Replacing residues in an antibody Fv against a DUF7770 protein

The target was a DUF7770 domain-containing protein from Dichomitus squalens, possibly a single domain of it: MPVLFVRILVNMILGGRASGETSTQSVPMAHFRILLVLDDSSNSPLSIGLNSVGLVTTTGLTRMHVISRNWTHSAGTTRVLAEQDVHFIPGHALPTVDTVLNLLVGNKRHHYMLHASGSGCRYWTKVVLQDLIRAGYMAPGSDSIVATIKDEIAKANPQILMLADAEGTFF

The starting Fv was: VH: EVQLVQSGAEVKKPGASVKVSCKASGYTFTSDFIYWVRQAPGQGLEWIGEIYPSTGNTNFNEKFKSRATLTVDTSTSTAYLELSSLRSEDTAVYYCARAAPLSYWGQGTLVTVSS VL: DIQMTQSPSSLSASVGDRVTITCKASQNIHKFVAWFQQKPGKAPKGLIRSANTLESGVPSRFSGSGSGTDFTLTISSLQPEDFATYYCQQTLRYPTTFGQGTKVEIK

The two are predicted to dock like this:
Amino acid sequence: MPVLFVRILVNMILGGRASGETSTQSVPMAHFRILLVLDDSSNSPLSIGLNSVGLVTTTGLTRMHVISRNWTHSAGTTRVLAEQDVHFIPGHALPTVDTVLNLLVGNKRHHYMLHASGSGCRYWTKVVLQDLIRAGYMAPGSDSIVATIKDEIAKANPQILMLADAEGTFF
Amino acid sequence: EVQLVQSGAEVKKPGASVKVSCKASGYTFTSDFIYWVRQAPGQGLEWIGEIYPSTGNTNFNEKFKSRATLTVDTSTSTAYLELSSLRSEDTAVYYCARAAPLSYWGQGTLVTVSS
Amino acid sequence: DIQMTQSPSSLSASVGDRVTITCKASQNIHKFVAWFQQKPGKAPKGLIRSANTLESGVPSRFSGSGSGTDFTLTISSLQPEDFATYYCQQTLRYPTTFGQGTKVEIK
């Protein structure tokens, strides 16, 4: 099934402690994820969600969740901080879901540990976009949108703990 | 200025092979797919396949997959189409083109297959 | 494979006429359609991408419309240089495929 475009979806989540805190209270944070949009019509929406989900907080180990969804925008129960579409280059046929997943798995994008700071979902998102650029599906520089989104969220939402940019590890 | 310059016309006998070159200039050769399309005399356009120069990845029309080979030489910014086991119905003008933007096509190479 | 069927196969028109060419896809292709113009002895030239986006340098008398399976190329006021053959192409799936062409001739 062809992927029409990619949608970057950023939600507010409650996670982690602020640095130096002994409290168990969670702080609001931004979590980046990817939708492979298969149908964006109002009567038959369909997407595949790609999400790097933390499994083990002490090591930063994550799991890549791949979930079929009957929606192309976030559910109303989670706060959406940003949505941005990233389009494929016109002039050749679109990649399929299988093509994208085989590319990501082949490049070990499902084997990822967050940085020790707990940061790394923005880097994971950027690397996924870079794989699509290298494969010729997206224009060079399309991955710069991740930094743009981060800056816009930070300006609009001073209450959100925006961890420093950090690179996790693909193993 | 973006240009795609193809090799000259060829006359071949049935069963032979032909190799058409397409030299690109005026842009970063490795940054875009190269299409190959043919047009038989008085006929429409038929997509043969494409290649991504930086990786060598190809996609083919299944009709040609067993007889067509697409290659690139990135040091000379040149793409090649090789078509083997030629038949008279392979007589056509063969074009290379960039996938994006759609406006940059080679001048075409006439391949005539006759006994 | 996705078939692209153009209508009409040919037409005769006068300078100044409004010309409409249609293209029908055998399945939903959203807006993944391009249109090309070809003059005899010359390579095709891209006119429209993504169903309705004009390529750079293409005169504004050309327009495209449609979504799903039915697509239209319109020339609002035909000029002498517009007598040519026109092709649509779907870019949703491999193999990417062209319509059979519509020849626009002088009346």

Numbering is sequential along each chain, and binder residues are labelled heavy or light. All structures and outcomes were computed by comparing predicted interfaces; none was measured.

The Fv sat over the target loop from Ile89 to Leu94. Heavy Phe33, Tyr35 and Ala99 gathered around target His92, while heavy Tyr52 lay against target Arg134 to Gly136. Light His30, Phe32, Leu92 and Arg93 covered a nonpolar patch formed by target Pro2, Leu4 and Leu94. Each candidate was made from the best design so far, called the parent.

1. With light Phe32 to Arg in place, the binder was predicted to far outperform the parent. In CDR-L1, Phe had rested on target Leu4 and Leu94. Arg kept the Leu94 contact and hydrogen-bonded to the backbone of target Ile89 and His92, probably because its long, donor-rich side chain suits exposed carbonyls. Heavy Tyr52 and Ala99 also gained bonds to target backbone, while heavy Tyr35 loosened its contact. This candidate became the parent.

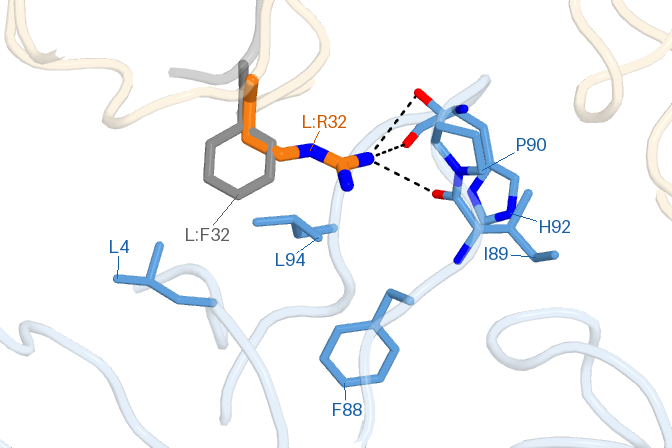
Light Phe32 to Arg near target Ile89, His92 and Leu94, with the old side chain gray, the new one orange and the target blue. Each close-up shows one of several predicted models, with close polar atoms joined by dashes; a bond that most other predictions lack is treated as absent in the text.

2. Replacing light Thr91 with Tyr sharply decreased the predicted affinity. In the parent, this CDR-L3 threonine hydrogen-bonded to the backbone of target Pro90. The candidate could not be placed reliably, which suggested that a ring was too bulky so near the loop.

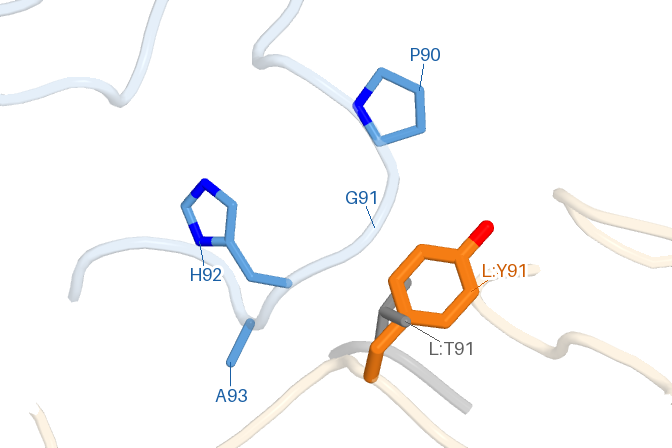
Light Thr91 to Tyr beside target Pro90 to Ala93.

3. With heavy Tyr52 to Trp and light Arg49 to Glu, Ser50 to Val and Thr91 to Ala, the modelled hold loosened greatly. Heavy Trp52 still touched target Ala135 and Gly136 but lacked the tyrosine's backbone hydrogen bonds, and light Ala91 lost the bond to target Pro90. Light Glu49 and Val50 both lay against that proline. The missing bonds may have mattered, but no replacement was tested alone.

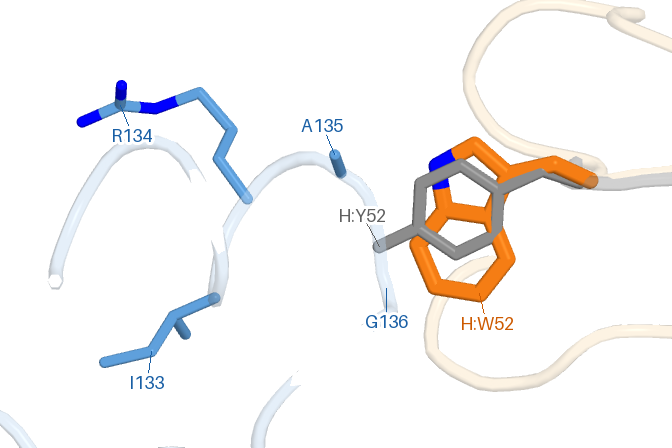
Heavy Tyr52 to Trp beside target Ile133 to Gly136.

4. Heavy Phe33 to Asp and Tyr35 to Ile, with light Arg32 to Tyr and Arg93 to Gln, sent predicted binding far below the parent's. No dependable pose emerged. The set removed both the ring against target His92 and Gly136 and the arginine bonded to the loop, either of which could have been costly.

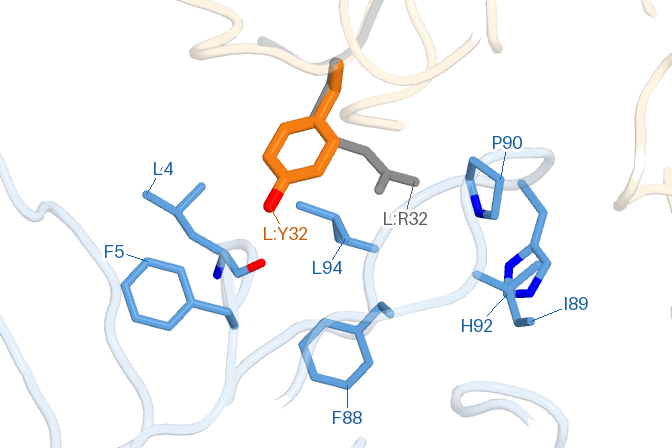
Light Arg32 to Tyr, laid onto the parent's pose, near target Ile89, His92 and Leu94.

5. Carrying light Thr96 to Tyr, the binder was predicted to underperform the parent badly. The threonine had sat against target Ala93 at the end of CDR-L3. With Tyr the arrangement of the complex became uncertain, plausibly for lack of room.

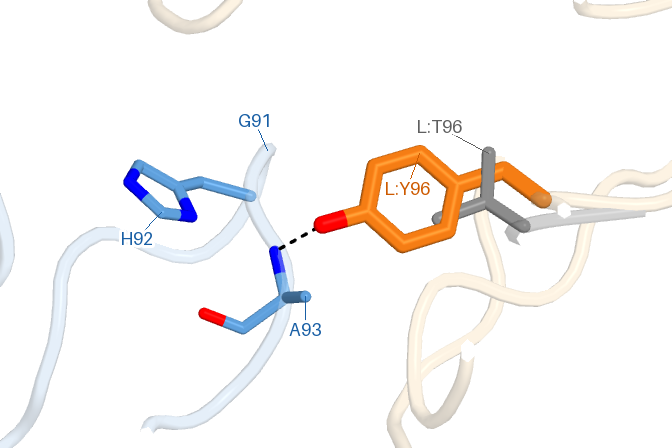
Light Thr96 to Tyr beside target Gly91, His92 and Ala93.

6. Together, heavy Phe33 to Met, Tyr52 to Phe and Ala99 to Leu and light His30 to Asn greatly decreased the computed affinity. There was no trustworthy pose to inspect. Heavy Phe52 lacked the hydroxyl for bonding to target Arg134 and Gly136, and heavy Leu99 added bulk where Ala had fitted against target Gly91 and His92. Their shares of the loss were unknown.

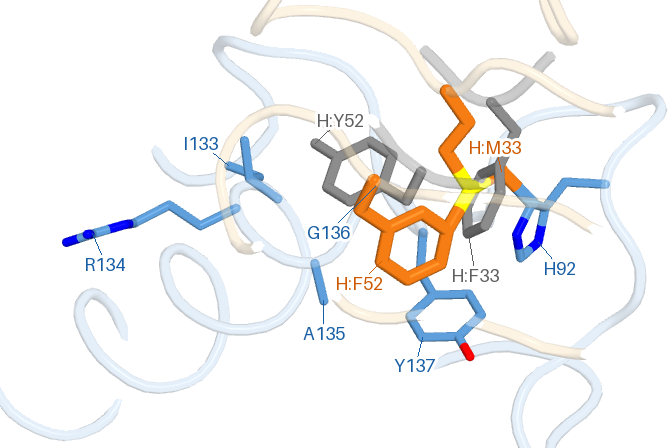
Heavy Tyr52 to Phe and Phe33 to Met near target His92 and Arg134 to Gly136.

7. With light Leu92 to Phe, the predicted hold was essentially unchanged. Leu had touched target Pro2 and made a backbone-to-backbone hydrogen bond with target Leu94. Phe spread across target Pro2, Leu4 and Leu94, but that bond disappeared, perhaps cancelling the benefit of wider coverage. The parent stayed.

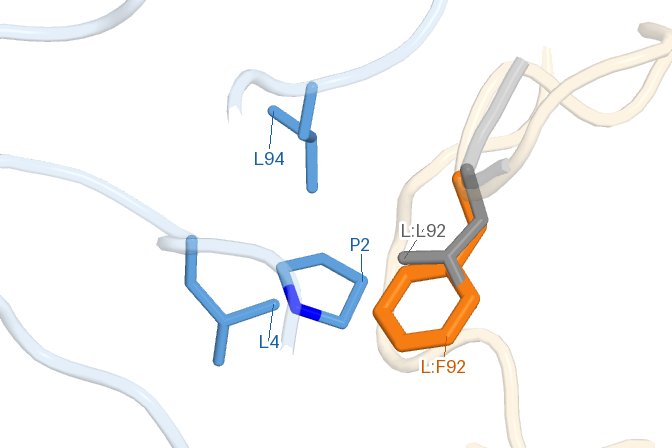
Light Leu92 to Phe beside target Pro2, Leu4 and Leu94.

8. Heavy Phe33 to Trp, Tyr35 to Val and Leu102 to Lys, with light Leu92 to Val, raised predicted binding. Heavy Trp33 kept the packing on target His92 and Gly136 and added a hydrogen bond to the Gly136 backbone, which Phe's side chain cannot make. Heavy Glu50 now bonded to target His92, although heavy Tyr52 lost its hydrogen bonds. Heavy positions 35 and 102 had little contact before or after, and light Val92 behaved like Leu. Credit belonged to the whole set, which was carried forward as the new parent.

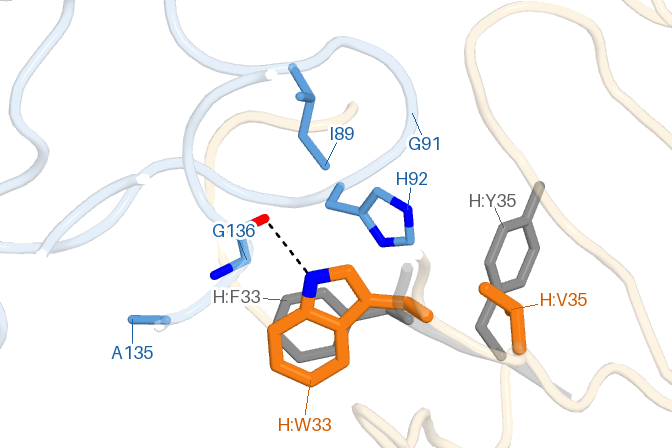
Heavy Phe33 to Trp and Tyr35 to Val near target Gly91, His92 and Gly136.

9. With heavy Tyr52 to Ile and light Arg49 to Phe, Ser50 to Asp and Val92 to Ile, the binder was predicted to roughly match the parent. Heavy Ile52 gave up target Ala135, while light Ile92 added packing on target Leu94. Light Phe49 met target Pro90 as Arg had, and light position 50 still only grazed it. Small gains and losses may have balanced, and the set was not kept.

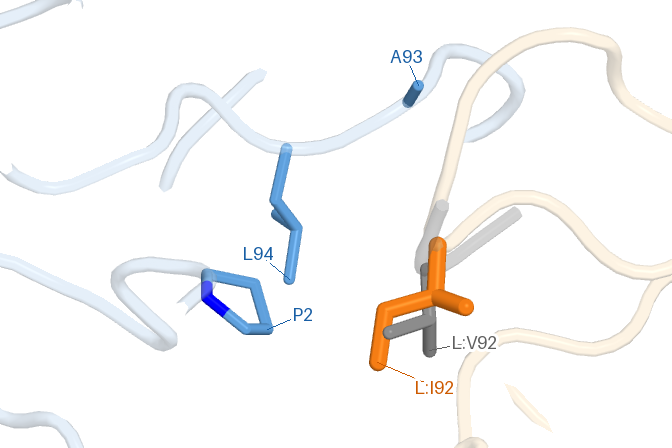
Light Val92 to Ile beside target Pro2, Ala93 and Leu94.

10. Replacing light Arg32 with Gly steeply decreased the expected affinity. Gly had no side chain to reach the backbone of target Ile89 and His92 or to cover Leu94, and the Fv found no convincing placement. This single replacement supported reading the arginine as an anchor.

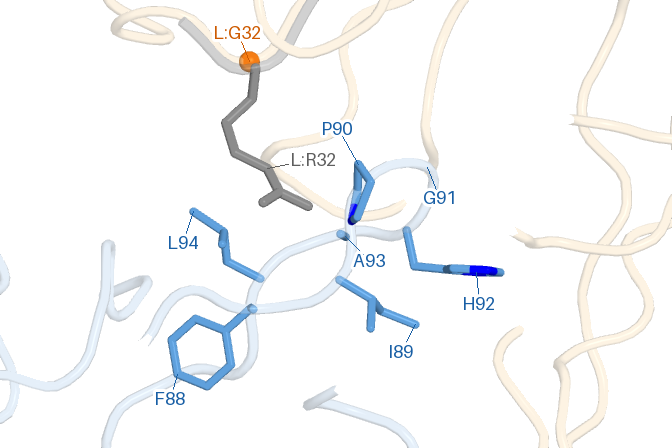
Light Arg32 to Gly, laid onto the parent's pose, beside target Phe88 to Leu94.

11. With heavy Ser54 to Pro, the modelled hold stayed about the same. This CDR-H2 serine had only brushed target Arg134, and Pro made no lasting contact, so little was apparently at stake. The parent was retained.

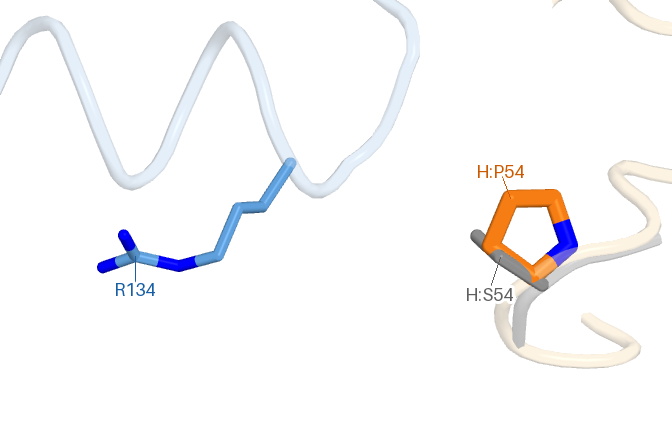
Heavy Ser54 to Pro near target Arg134.

12. Light His30 to Ile brought predicted binding down from the parent's level. Both residues lay against Leu4, on a target strand, so the contacts did not explain the loss. A more hydrophobic side chain was not automatically a better partner for leucine.

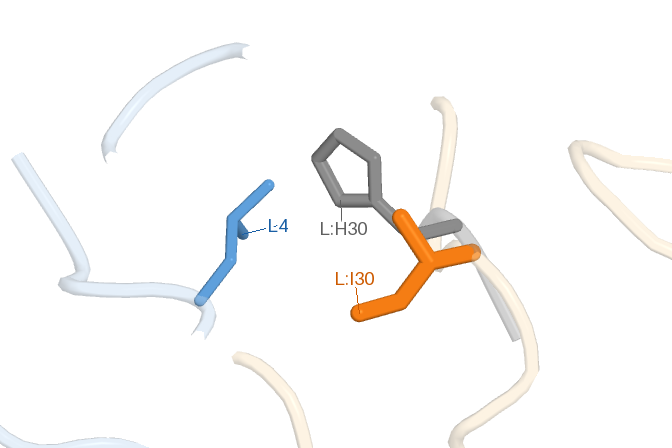
Light His30 to Ile beside target Leu4.

13. With light Thr91 to Ile in place, the binder was predicted to underperform the parent. Thr had by now settled against target Gly91 and His92, and Ile kept only Gly91. Heavy Trp33 and light Tyr94 gained hydrogen bonds to target His92, but heavy Ala99, heavy Ala100 and light Thr96 lost packing on the loop. The larger side chain seemed to disturb a close fit.

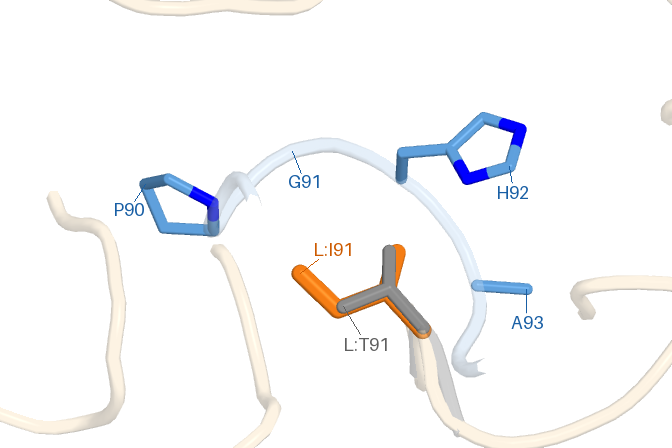
Light Thr91 to Ile beside target Pro90 to Ala93.

14. Combining heavy Trp33 to Ile and Glu50 to Asn with light His30 to Leu and Val92 to Tyr greatly decreased the predicted affinity. The pose was too uncertain to read. The heavy replacements removed the side chains bonded to target Gly136 and His92, while the light ones altered the cover over target Pro2 and Leu4, so the cause could not be singled out.

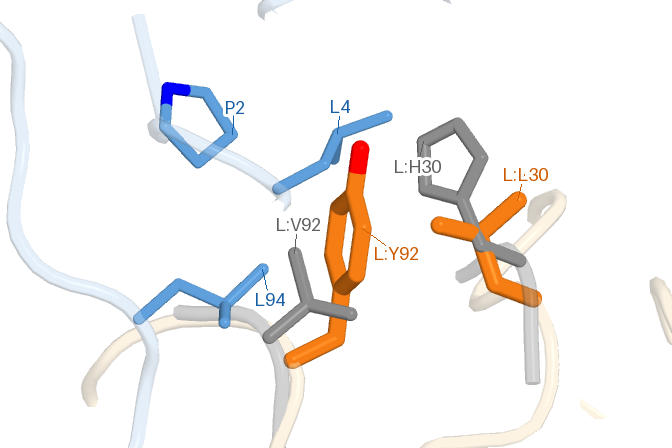
Light Val92 to Tyr and His30 to Leu near target Pro2, Leu4 and Leu94.

15. With light Val92 to Phe, the predicted hold tightened. The ring extended Val's packing on target Pro2 to Leu4 and Leu94, and the backbone hydrogen bond with Leu94 survived. In candidate 7, made from a different parent, Phe had lost that bond, which may explain the different outcomes. This candidate became the parent.

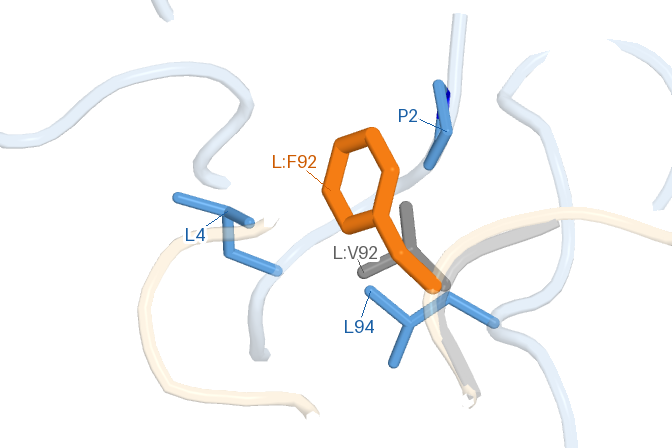
Light Val92 to Phe beside target Pro2, Leu4 and Leu94.

16. Heavy Ala99 to Tyr, with light Arg32 to Asp, Arg49 to Gln and Arg93 to Trp, left predicted binding far below the parent's. No credible pose resulted. Light Asp32 could not donate the arginine's hydrogen bonds, and heavy Tyr99 may have crowded target Gly91 and His92. The other replacements changed the partners of target Pro90 and Pro2, with unknown individual effects.

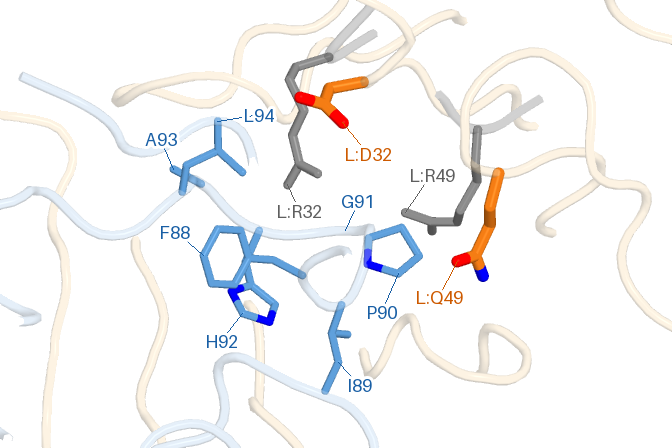
Light Arg32 to Asp and Arg49 to Gln near target Phe88 to Leu94.

The best design was candidate 15, predicted to bind far better than the start, with a confidently modelled interface. It carried heavy Trp33, Val35 and Lys102 and light Arg32 and Phe92: VH: EVQLVQSGAEVKKPGASVKVSCKASGYTFTSDWIVWVRQAPGQGLEWIGEIYPSTGNTNFNEKFKSRATLTVDTSTSTAYLELSSLRSEDTAVYYCARAAPKSYWGQGTLVTVSS VL: DIQMTQSPSSLSASVGDRVTITCKASQNIHKRVAWFQQKPGKAPKGLIRSANTLESGVPSRFSGSGSGTDFTLTISSLQPEDFATYYCQQTFRYPTTFGQGTKVEIK

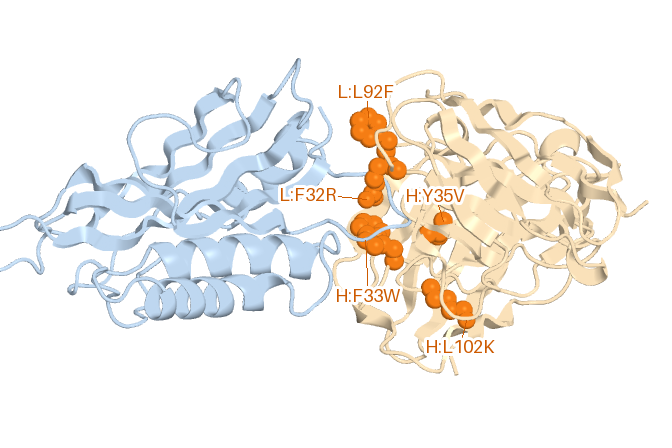
The final complex, with the target pale blue, the binder pale orange and side chains that differ from the start as orange spheres.

Against this target, the predictions favored hydrogen bonds to the Ile89 to Leu94 loop, with packing on either side. Arg at light 32, reaching the loop's backbone, had the clearest support. At light 92 they favored Phe over target Pro2, Leu4 and Leu94, apparently provided the backbone bond was kept, and at light 30 they preferred His to Ile. Heavy Trp33 and Glu50 supplied an aromatic hydrogen-bond donor and a polar partner around target Gly136 and His92, though their support came only from grouped replacements.

Close to the loop, the predictions favored keeping the small threonines at light 91 and 96 and, less certainly, Ala at heavy 99. They argued against adding bulk at those positions or giving up light Arg32, while heavy 54, at the rim, offered little either way.